# Substitutions in a minibinder for a DUF177 protein

The target is a DUF177 domain-containing protein from Mycoplasmatota.

Target sequence: MKWSLQQLHKYLGRPFTFQTTFDFTKEIENIDDILAISLVKIDGVGQNLYADRFKFDLHIVAVLTVEDARTLDPIEYPMDIQVTEIFDVELYDDDTRVIEKNTIDLHDIVWEDLYLEKPLRIVKEEIPNNQQ

Starting binder sequence: MVTAKEVLEAIEKTPLGKLSEKARKELLEKLEKELKEAYKDLPNGEAYVFVKDDGKNYEVDVLFEDGEILITILREDNGKLKEGSVLIEDKNQ

Modelled complex:
């Protein structure tokens, strides 16, 4: 899901909601311990804070099928993430994403948010309730 | 080149795209006119269309920006804004 800055300027002080899905099947092909990913559901709120500065509040829901690091058995790993992404045309700080092409594209941002939240190693412990 | 029919088809894939037949017809006619004007202004043209359906206000924005085509539909219902589908493709001309 993608916008130009021109389209987003109409939302100055006026938050809007949106819903979309992403398919990251290709992104996981070169990741050894991710066997599958569901369609990723996004519920978002966007707005123009001021000038060329924008905020997106994202609710990201997916289910990974991952490989148990010890047994190699498939495990379902549900992900439910709430993140805030700030975009600006100027480099402001480490928590702000720089807009380089006059557009905001959430596809790669959402993939990054999911990948950073995934544990490096996932094992099914002896107690069944260790899912996070 | 994006046609009014292609824009309407993209919008109809969203939760916002369940418009009445009357609103669909009006939207199609308005889009045809506005897209024709937008093509005169490439690479940075815009087609901007408003329709009302069942007491809700709908806004369709087709923006041509530096070789990209960006489509949004916005519904306003009692001050609540909801935005739908985006179709993005490279300019074909």
């Amino acid at each position: 899901m993608k916008w130009s800055l021109q389209q987003l300027h109409k939302y100055l002080g006026r938050p809007f909601t949106f819903q979309t899905t992403f398919d990251f099947t290709k992104e996981i092909e070169n990741i050894d311990d991710i066997l599958a990913i569901s369609l990723v559901k996004i519920d978002g709120v966007g707005q123009n804070l001021y000038a060329d500065r924008f905020k997106f509040d994202l609710h990201i829901v997916a289910v990974l099928t991952v490989e148990d690091a010890r047994t190699l058995d498939p495990i379902e790993y549900p992900m439910d993430i709430q993140v805030t992404e700030i975009f600006d045309v100027e480099l402001y700080d480490d928590d702000t994403r720089v807009i380089e092409k006059n557009t905001i594209d959430l596809h790669d941002i959402v993939w990054e948010d999911l990948y950073l939240e995934k544990p490096l190693r996932i094992v099914k412990e002896e107690i069944p309730n260790n899912q996070q | 080149m994006v046609t009014a029919k292609e824009v309407l088809e993209a919008i109809e894939k969203t939760p916002l795209g369940k418009l009445s037949e009357k609103a669909r017809k009006e939207l199609l006619e308005k889009l045809e006119k506005e897209l024709k004007e937008a093509y005169k202004d490439l690479p940075n043209g815009e087609a901007y269309v408003f329709v009302k359906d069942d007491g809700k206000n709908y806004e369709v924005d087709v923006l041509f920006e530096d070789g990209e085509i960006l489509i949004t539909i916005l519904r306003e219902d009692n001050g609540k804004l909801k935005e739908g589908s985006v179709l993005i493709e490279d300019k074909n001309q």

All structures and changes in binding here are computed, and none is confirmed by experiment.

## Contacts across the binder's sheet

Is Tyr48Thr with Val86Asn a favourable change to the starting binder, our first baseline?

Prediction: No, very unfavourable. Binder Tyr48 grazes target Lys10, and binder Val86 rests against target Met1. With both replaced, the model finds no reliable binding arrangement. Lost nonpolar surface may be responsible, at either position.

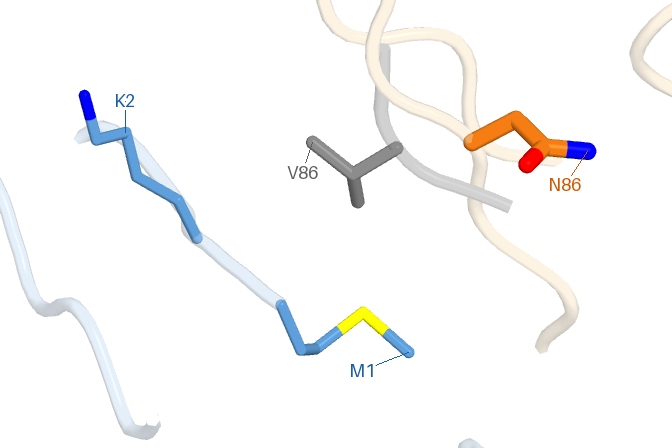
Val86Asn beside target Met1 and Lys2, with the old side chain gray, the new one orange and target residues blue. Here and below, any dashes link polar atoms that lie close in one sampled model; the text goes by what most predictions agree on, which may be fewer bonds.

Is the Glu59Trp, Glu65Asp candidate a stronger or weaker binder than the baseline?

Prediction: Much weaker, with no dependable placement on the target. Tryptophan cannot keep the salt bridge from binder Glu59 to target Lys10. The shorter aspartate may also fall short of target Asn102, the hydrogen-bond partner of binder Glu65.

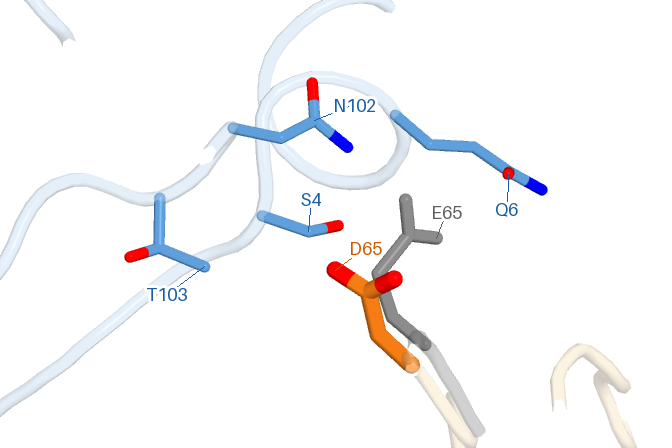
Glu65Asp overlaid on the baseline pose, near target Ser4, Gln6, Asn102 and Thr103.

Does Glu68Arg with Leu81Pro count as a gain, a loss or neutral for binding?

Prediction: A large loss. Arginine puts a like charge where binder Glu68 pairs with target Lys2. Binder Leu81 lies against target Tyr11, Arg14 and Phe16 and bonds backbone to backbone with target Thr17, a strand pairing that proline could distort.

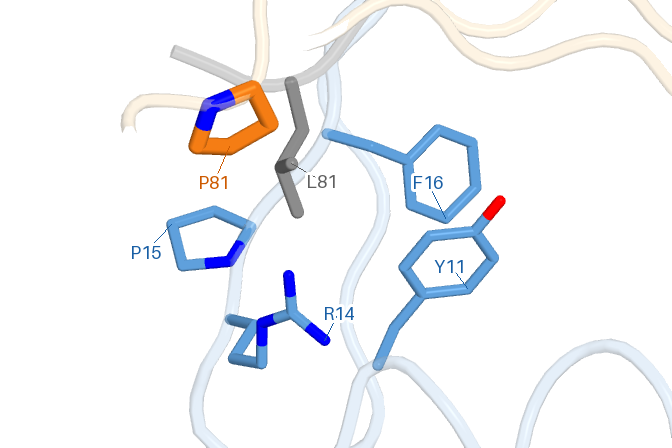
Leu81Pro overlaid on the baseline pose, near target Tyr11, Arg14 and Phe16.

How does Glu83Leu affect complex formation?

Prediction: It is strongly favoured, and this candidate becomes the baseline. Binder Glu83 hydrogen-bonds to target Trp3 and Tyr11 and touches both, along with Phe16. Leucine gives up those bonds but keeps the packing and the backbone bond to target Thr17. This aromatic patch probably prefers a nonpolar side chain to a charge that is costly to bury.

Elsewhere, target Lys10 trades binder Glu59 and Asp61 for Glu46 and Tyr48. Binder Asp61 gains a hydrogen bond to target Gln7, while binder Glu65 loses its bond to target Asn102.

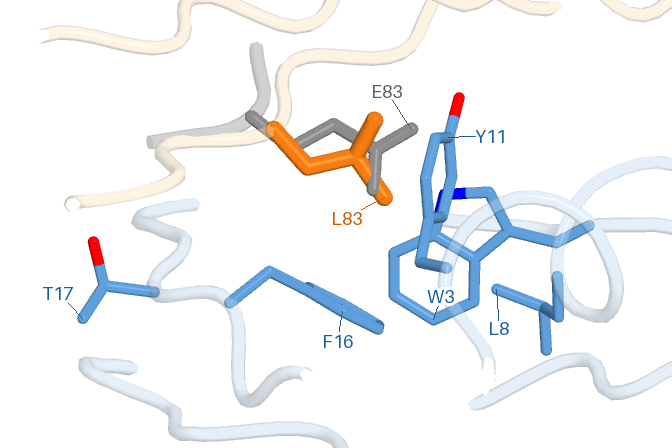
Glu83Leu among target Trp3, Leu8, Tyr11, Phe16 and Thr17.

## The rim of the interface

Would Glu65Ser be favourable for binding?

Prediction: No, highly unfavourable. Binder Glu65 now only skims target Ser4 and Lys101 to Thr103, yet serine leaves no convincing complex. Side-chain length may matter, though such light contacts do not explain so large an effect.

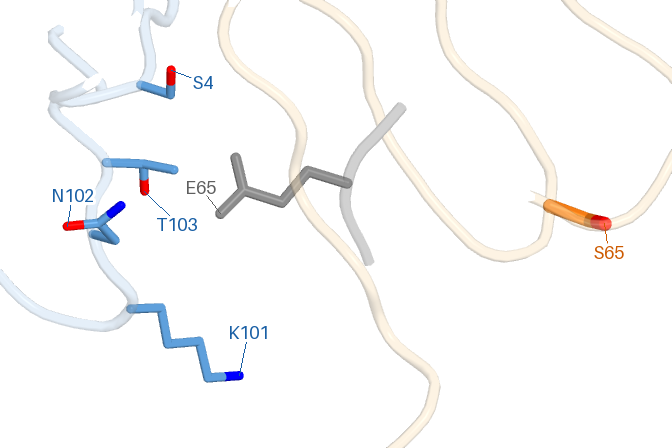
Glu65Ser overlaid on the baseline pose, near target Ser4 and Lys101 to Thr103.

Do Tyr48Val, Lys82Ser and Ser85Ala together strengthen or weaken binding?

Prediction: They weaken it greatly. In the baseline, binder Tyr48 leans on target Lys10, binder Lys82 brushes target Thr17 and Gln19, and binder Ser85 meets target Trp3. All three side chains shrink, but without a trustworthy pose or separate tests, none can be singled out.

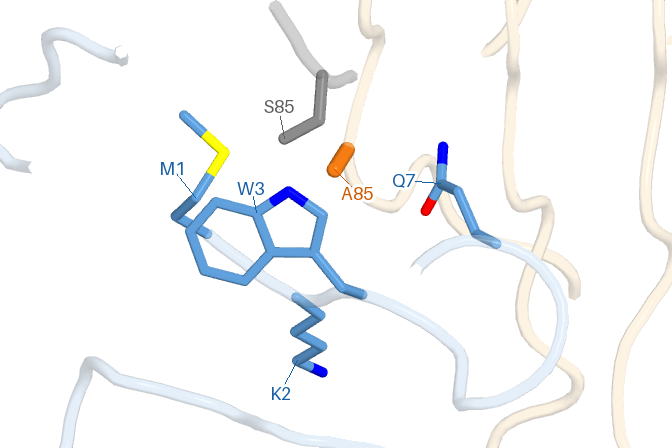
Ser85Ala near target Met1, Lys2, Trp3 and Gln7.

Should Glu76Ala be labelled gain, loss or neutral?

Prediction: A large loss, with no reliable docking. Binder Glu76 has only marginal contact with target Arg14, so direct contact explains little. Alanine may remove a useful attraction between opposite charges, which acts at a distance.

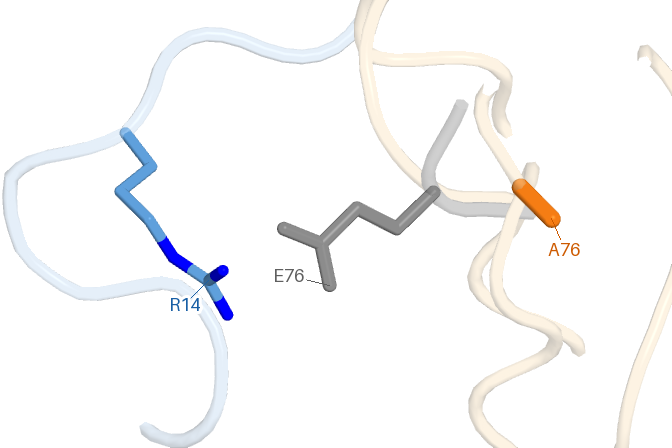
Glu76Ala overlaid on the baseline pose, beside target Arg14.

What does Leu81Val do to complex formation?

Prediction: It is strongly disfavoured. Valine retains the backbone bond to target Thr17 and the contact with target Phe16, but no longer rests against target Arg14. Although valine generally suits strands, this position seems to need leucine's reach.

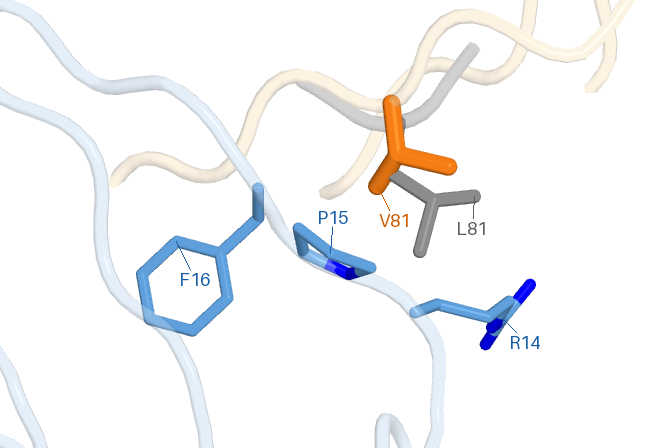
Leu81Val beside target Arg14, Pro15 and Phe16.

## The target helix and its flanks

Is Tyr48Val with Leu87Thr a favourable change?

Prediction: Yes, favourable, and both join Leu83 in the baseline. Binder Val48 only grazes target Lys10, which leaves binder Glu46 and again forms salt bridges with binder Glu59 and Asp61. Glu59 also hydrogen-bonds to target Tyr11. Binder Thr87 brushes target Lys2, where leucine had no lasting contact.

Removing the ring may free Lys10 to reach those acids, though neither substitution is tested alone. Valine at 48 is evidently tolerated here, despite its presence in the earlier triple substitution.

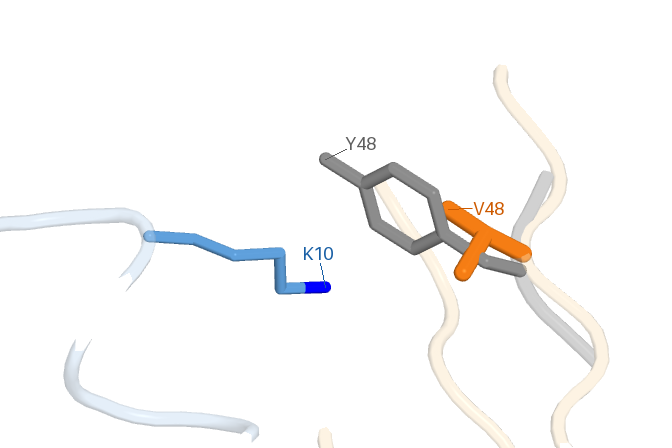
Tyr48Val beside target Lys10.

Is the Glu65Phe, Glu76Leu candidate stronger or weaker than this baseline?

Prediction: Far weaker, with no settled pose. Binder Glu76 now forms a salt bridge with target Arg14, which leucine cannot make. Phenylalanine at 65 also brings a nonpolar ring toward polar target Ser4, Lys101 and Asn102. Either mismatch could be costly.

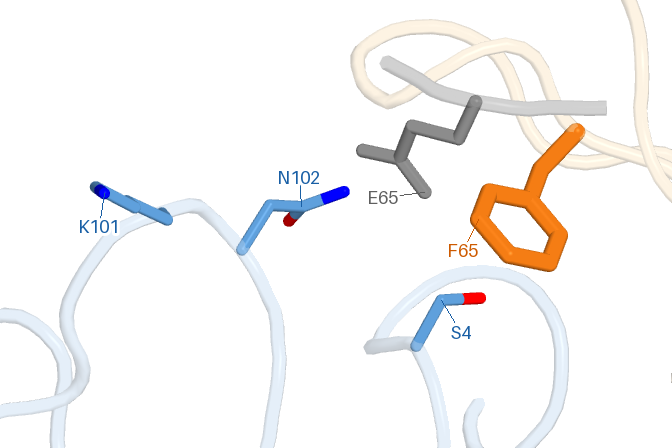
Glu65Phe overlaid on the baseline pose, near target Ser4, Lys101 and Asn102.

Are Leu63Asn, Leu70Arg and Lys82Ser jointly a gain, a loss or neutral?

Prediction: A large loss, leaving no credible complex. Binder Leu63 sits against target Gln7, and binder Leu70 against target Lys2 and Ser4. Polar replacements may spoil that packing, and arginine could repel Lys2. Serine is also probably too short to keep binder Lys82's hydrogen bond to target Gln19.

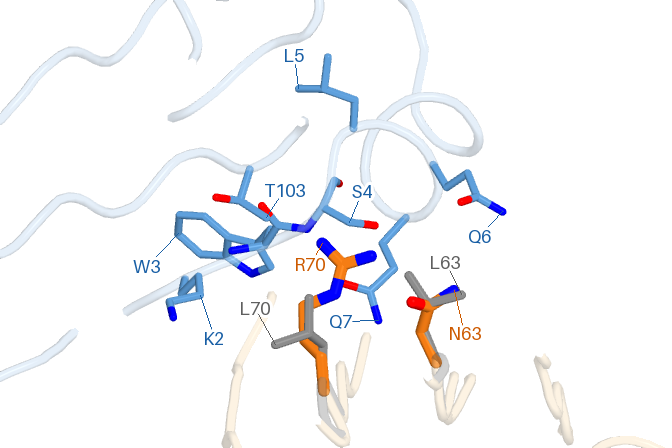
Leu70Arg and Leu63Asn overlaid on the baseline pose, near target Lys2 to Gln7 and Thr103.

What is the effect of Val48Glu on complex formation?

Prediction: It is heavily disfavoured. Binder Val48 is just within reach of target Lys10, so an acid might seem attractive, yet no reliable pose emerges. The contacts do not explain this. One possibility is repulsion from the binder acids already gathered around that lysine.

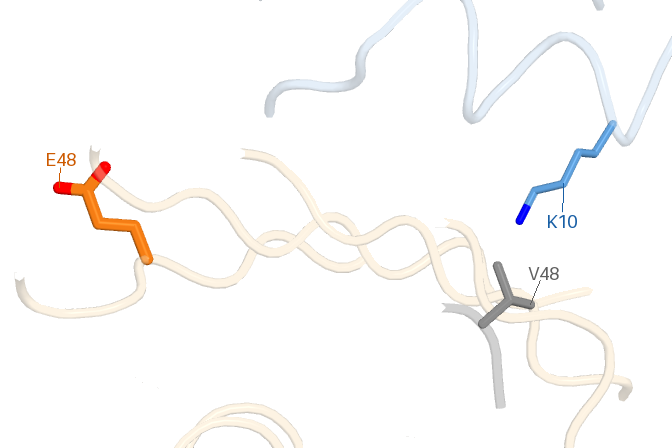
Val48Glu overlaid on the baseline pose, beside target Lys10.

Would Asp61Tyr, Leu70Tyr and Gly84Lys together favour binding?

Prediction: No, they are very unfavourable, and the binder's placement becomes uncertain. Tyrosine removes binder Asp61's salt bridge with target Lys10. The other substitutions add bulk where binder Leu70 meets target Lys2 and Ser4, and where binder Gly84 skims target Met1 and Trp3, so crowding may contribute.

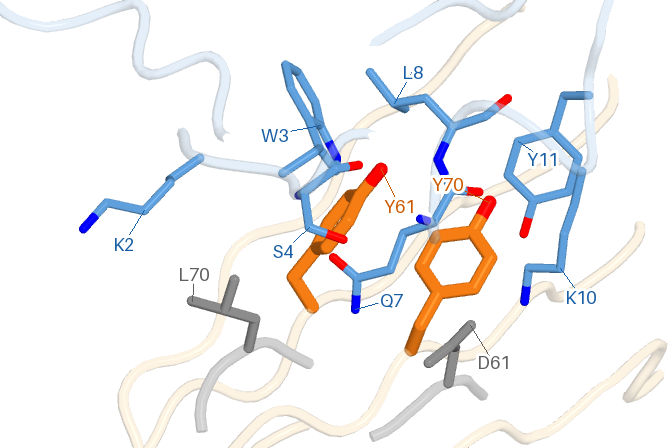
Leu70Tyr and Asp61Tyr near target Lys2, Ser4, Gln7 and Lys10.

## The target's Thr103 strand and N-terminal face

Do Glu65Gln, Ser85Ala and Ile88Glu make a stronger or weaker binder?

Prediction: Stronger, and all three enter the baseline. Binder Gln65 keeps glutamate's length without its charge and replaces glancing contacts with a hydrogen bond to target Thr103. Binder Ala85 stays against target Trp3 but loses serine's bond to the backbone of target Lys2, and binder Thr72 slips off Trp3. Position 88 has no steady contact before or after. The new hydrogen bond is a plausible contributor, but its effect is not isolated.

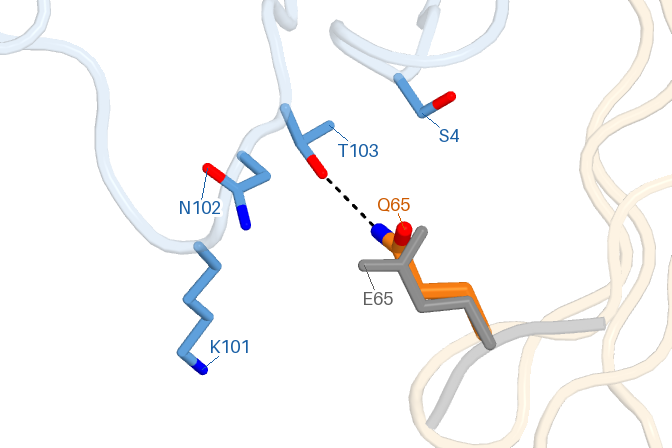
Glu65Gln near target Ser4, Lys101, Asn102 and Thr103.

Is Leu74Phe a gain, a loss or neutral?

Prediction: A loss. The ring keeps leucine's contact with target Tyr11 and reaches target Phe16, while binder Glu46 and Gly79 gain bonds to target Lys10 and Arg14, respectively. However, binder Leu83 comes away from Tyr11, and binder Leu81 loses a backbone hydrogen bond to target Thr17. The extra bulk appears to disturb more valuable contacts than it adds.

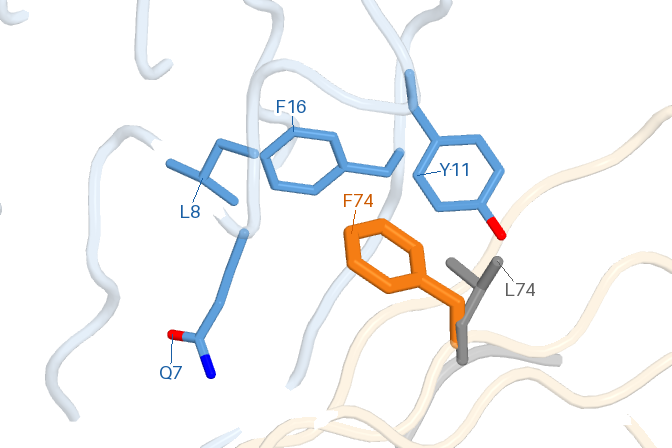
Leu74Phe among target Gln7, Leu8, Tyr11 and Phe16.

How does complex formation respond to Glu46Gln with Asp61Phe?

Prediction: It is strongly disfavoured, with no dependable pose. Binder Glu46 hydrogen-bonds to target Gln6, while binder Asp61 touches target Gln7 and pairs with target Lys10. Glutamine could still hydrogen-bond, but removing both negative charges probably leaves that lysine poorly matched.

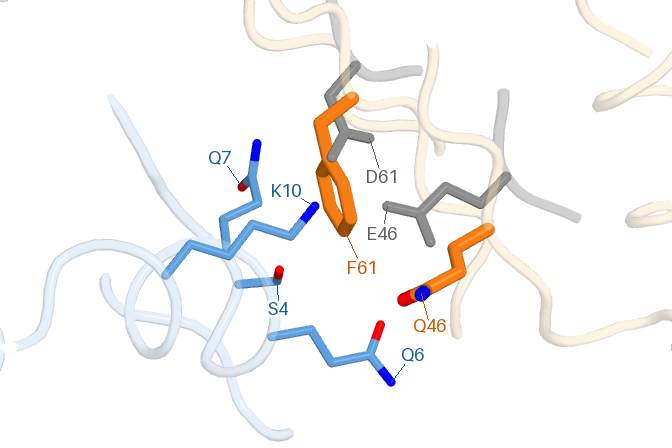
Asp61Phe and Glu46Gln near target Ser4, Gln6, Gln7 and Lys10.

Are Leu70Phe, Leu74Met and Glu76Asp a favourable combination?

Prediction: No, unfavourable. Binder Phe70 adds target Trp3 and Thr103 to leucine's contacts, Met74 still meets target Tyr11, and Asp76 keeps the salt bridge with target Arg14. Binder Thr87 also settles against target Lys2. But binder Thr72, Lys82 and Leu83 lose interactions with target Gln7, Gln19 and Trp3, respectively, which may outweigh the additions.

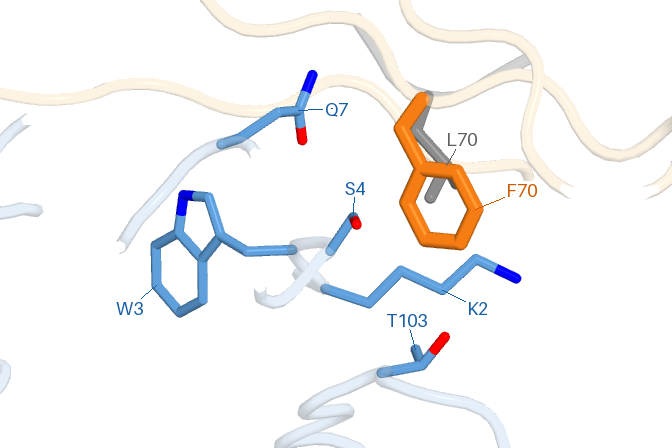
Leu70Phe near target Lys2, Trp3, Ser4, Gln7 and Thr103.

## The whole interface

The best candidate carries Tyr48Val, Glu65Gln, Glu83Leu, Ser85Ala, Leu87Thr and Ile88Glu, and is predicted to bind far better than the starting binder.

Final sequence: MVTAKEVLEAIEKTPLGKLSEKARKELLEKLEKELKEAYKDLPNGEAVVFVKDDGKNYEVDVLFQDGEILITILREDNGKLKLGAVTEEDKNQ

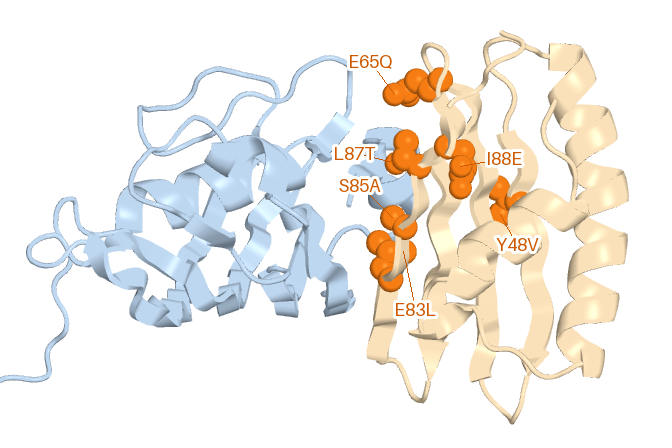
The final complex, with the target pale blue, the binder pale orange and side chains that differ from the start as orange spheres.

The predictions favour leucines at binder positions 74, 81 and 83 against the target's aromatic patch of Trp3, Tyr11 and Phe16, with backbone pairing to target Thr17. Single substitutions support each of these leucines. Binder Leu63 and Leu70 extend the packing along the target's N-terminal stretch.

Around that core, they favour acids at binder 59 and 61 for target Lys10, at 68 for target Lys2 and at 76 for target Arg14, although only 76 is tested alone. Long polar side chains suit binder 65 and 82, facing target Thr103 and Gln19.

They argue against glutamate at binder 48 or 83, shorter side chains at 65 or 81, losing the charge at 76, and aromatic rings at 70 or 74, where added contacts can come at their neighbours' expense.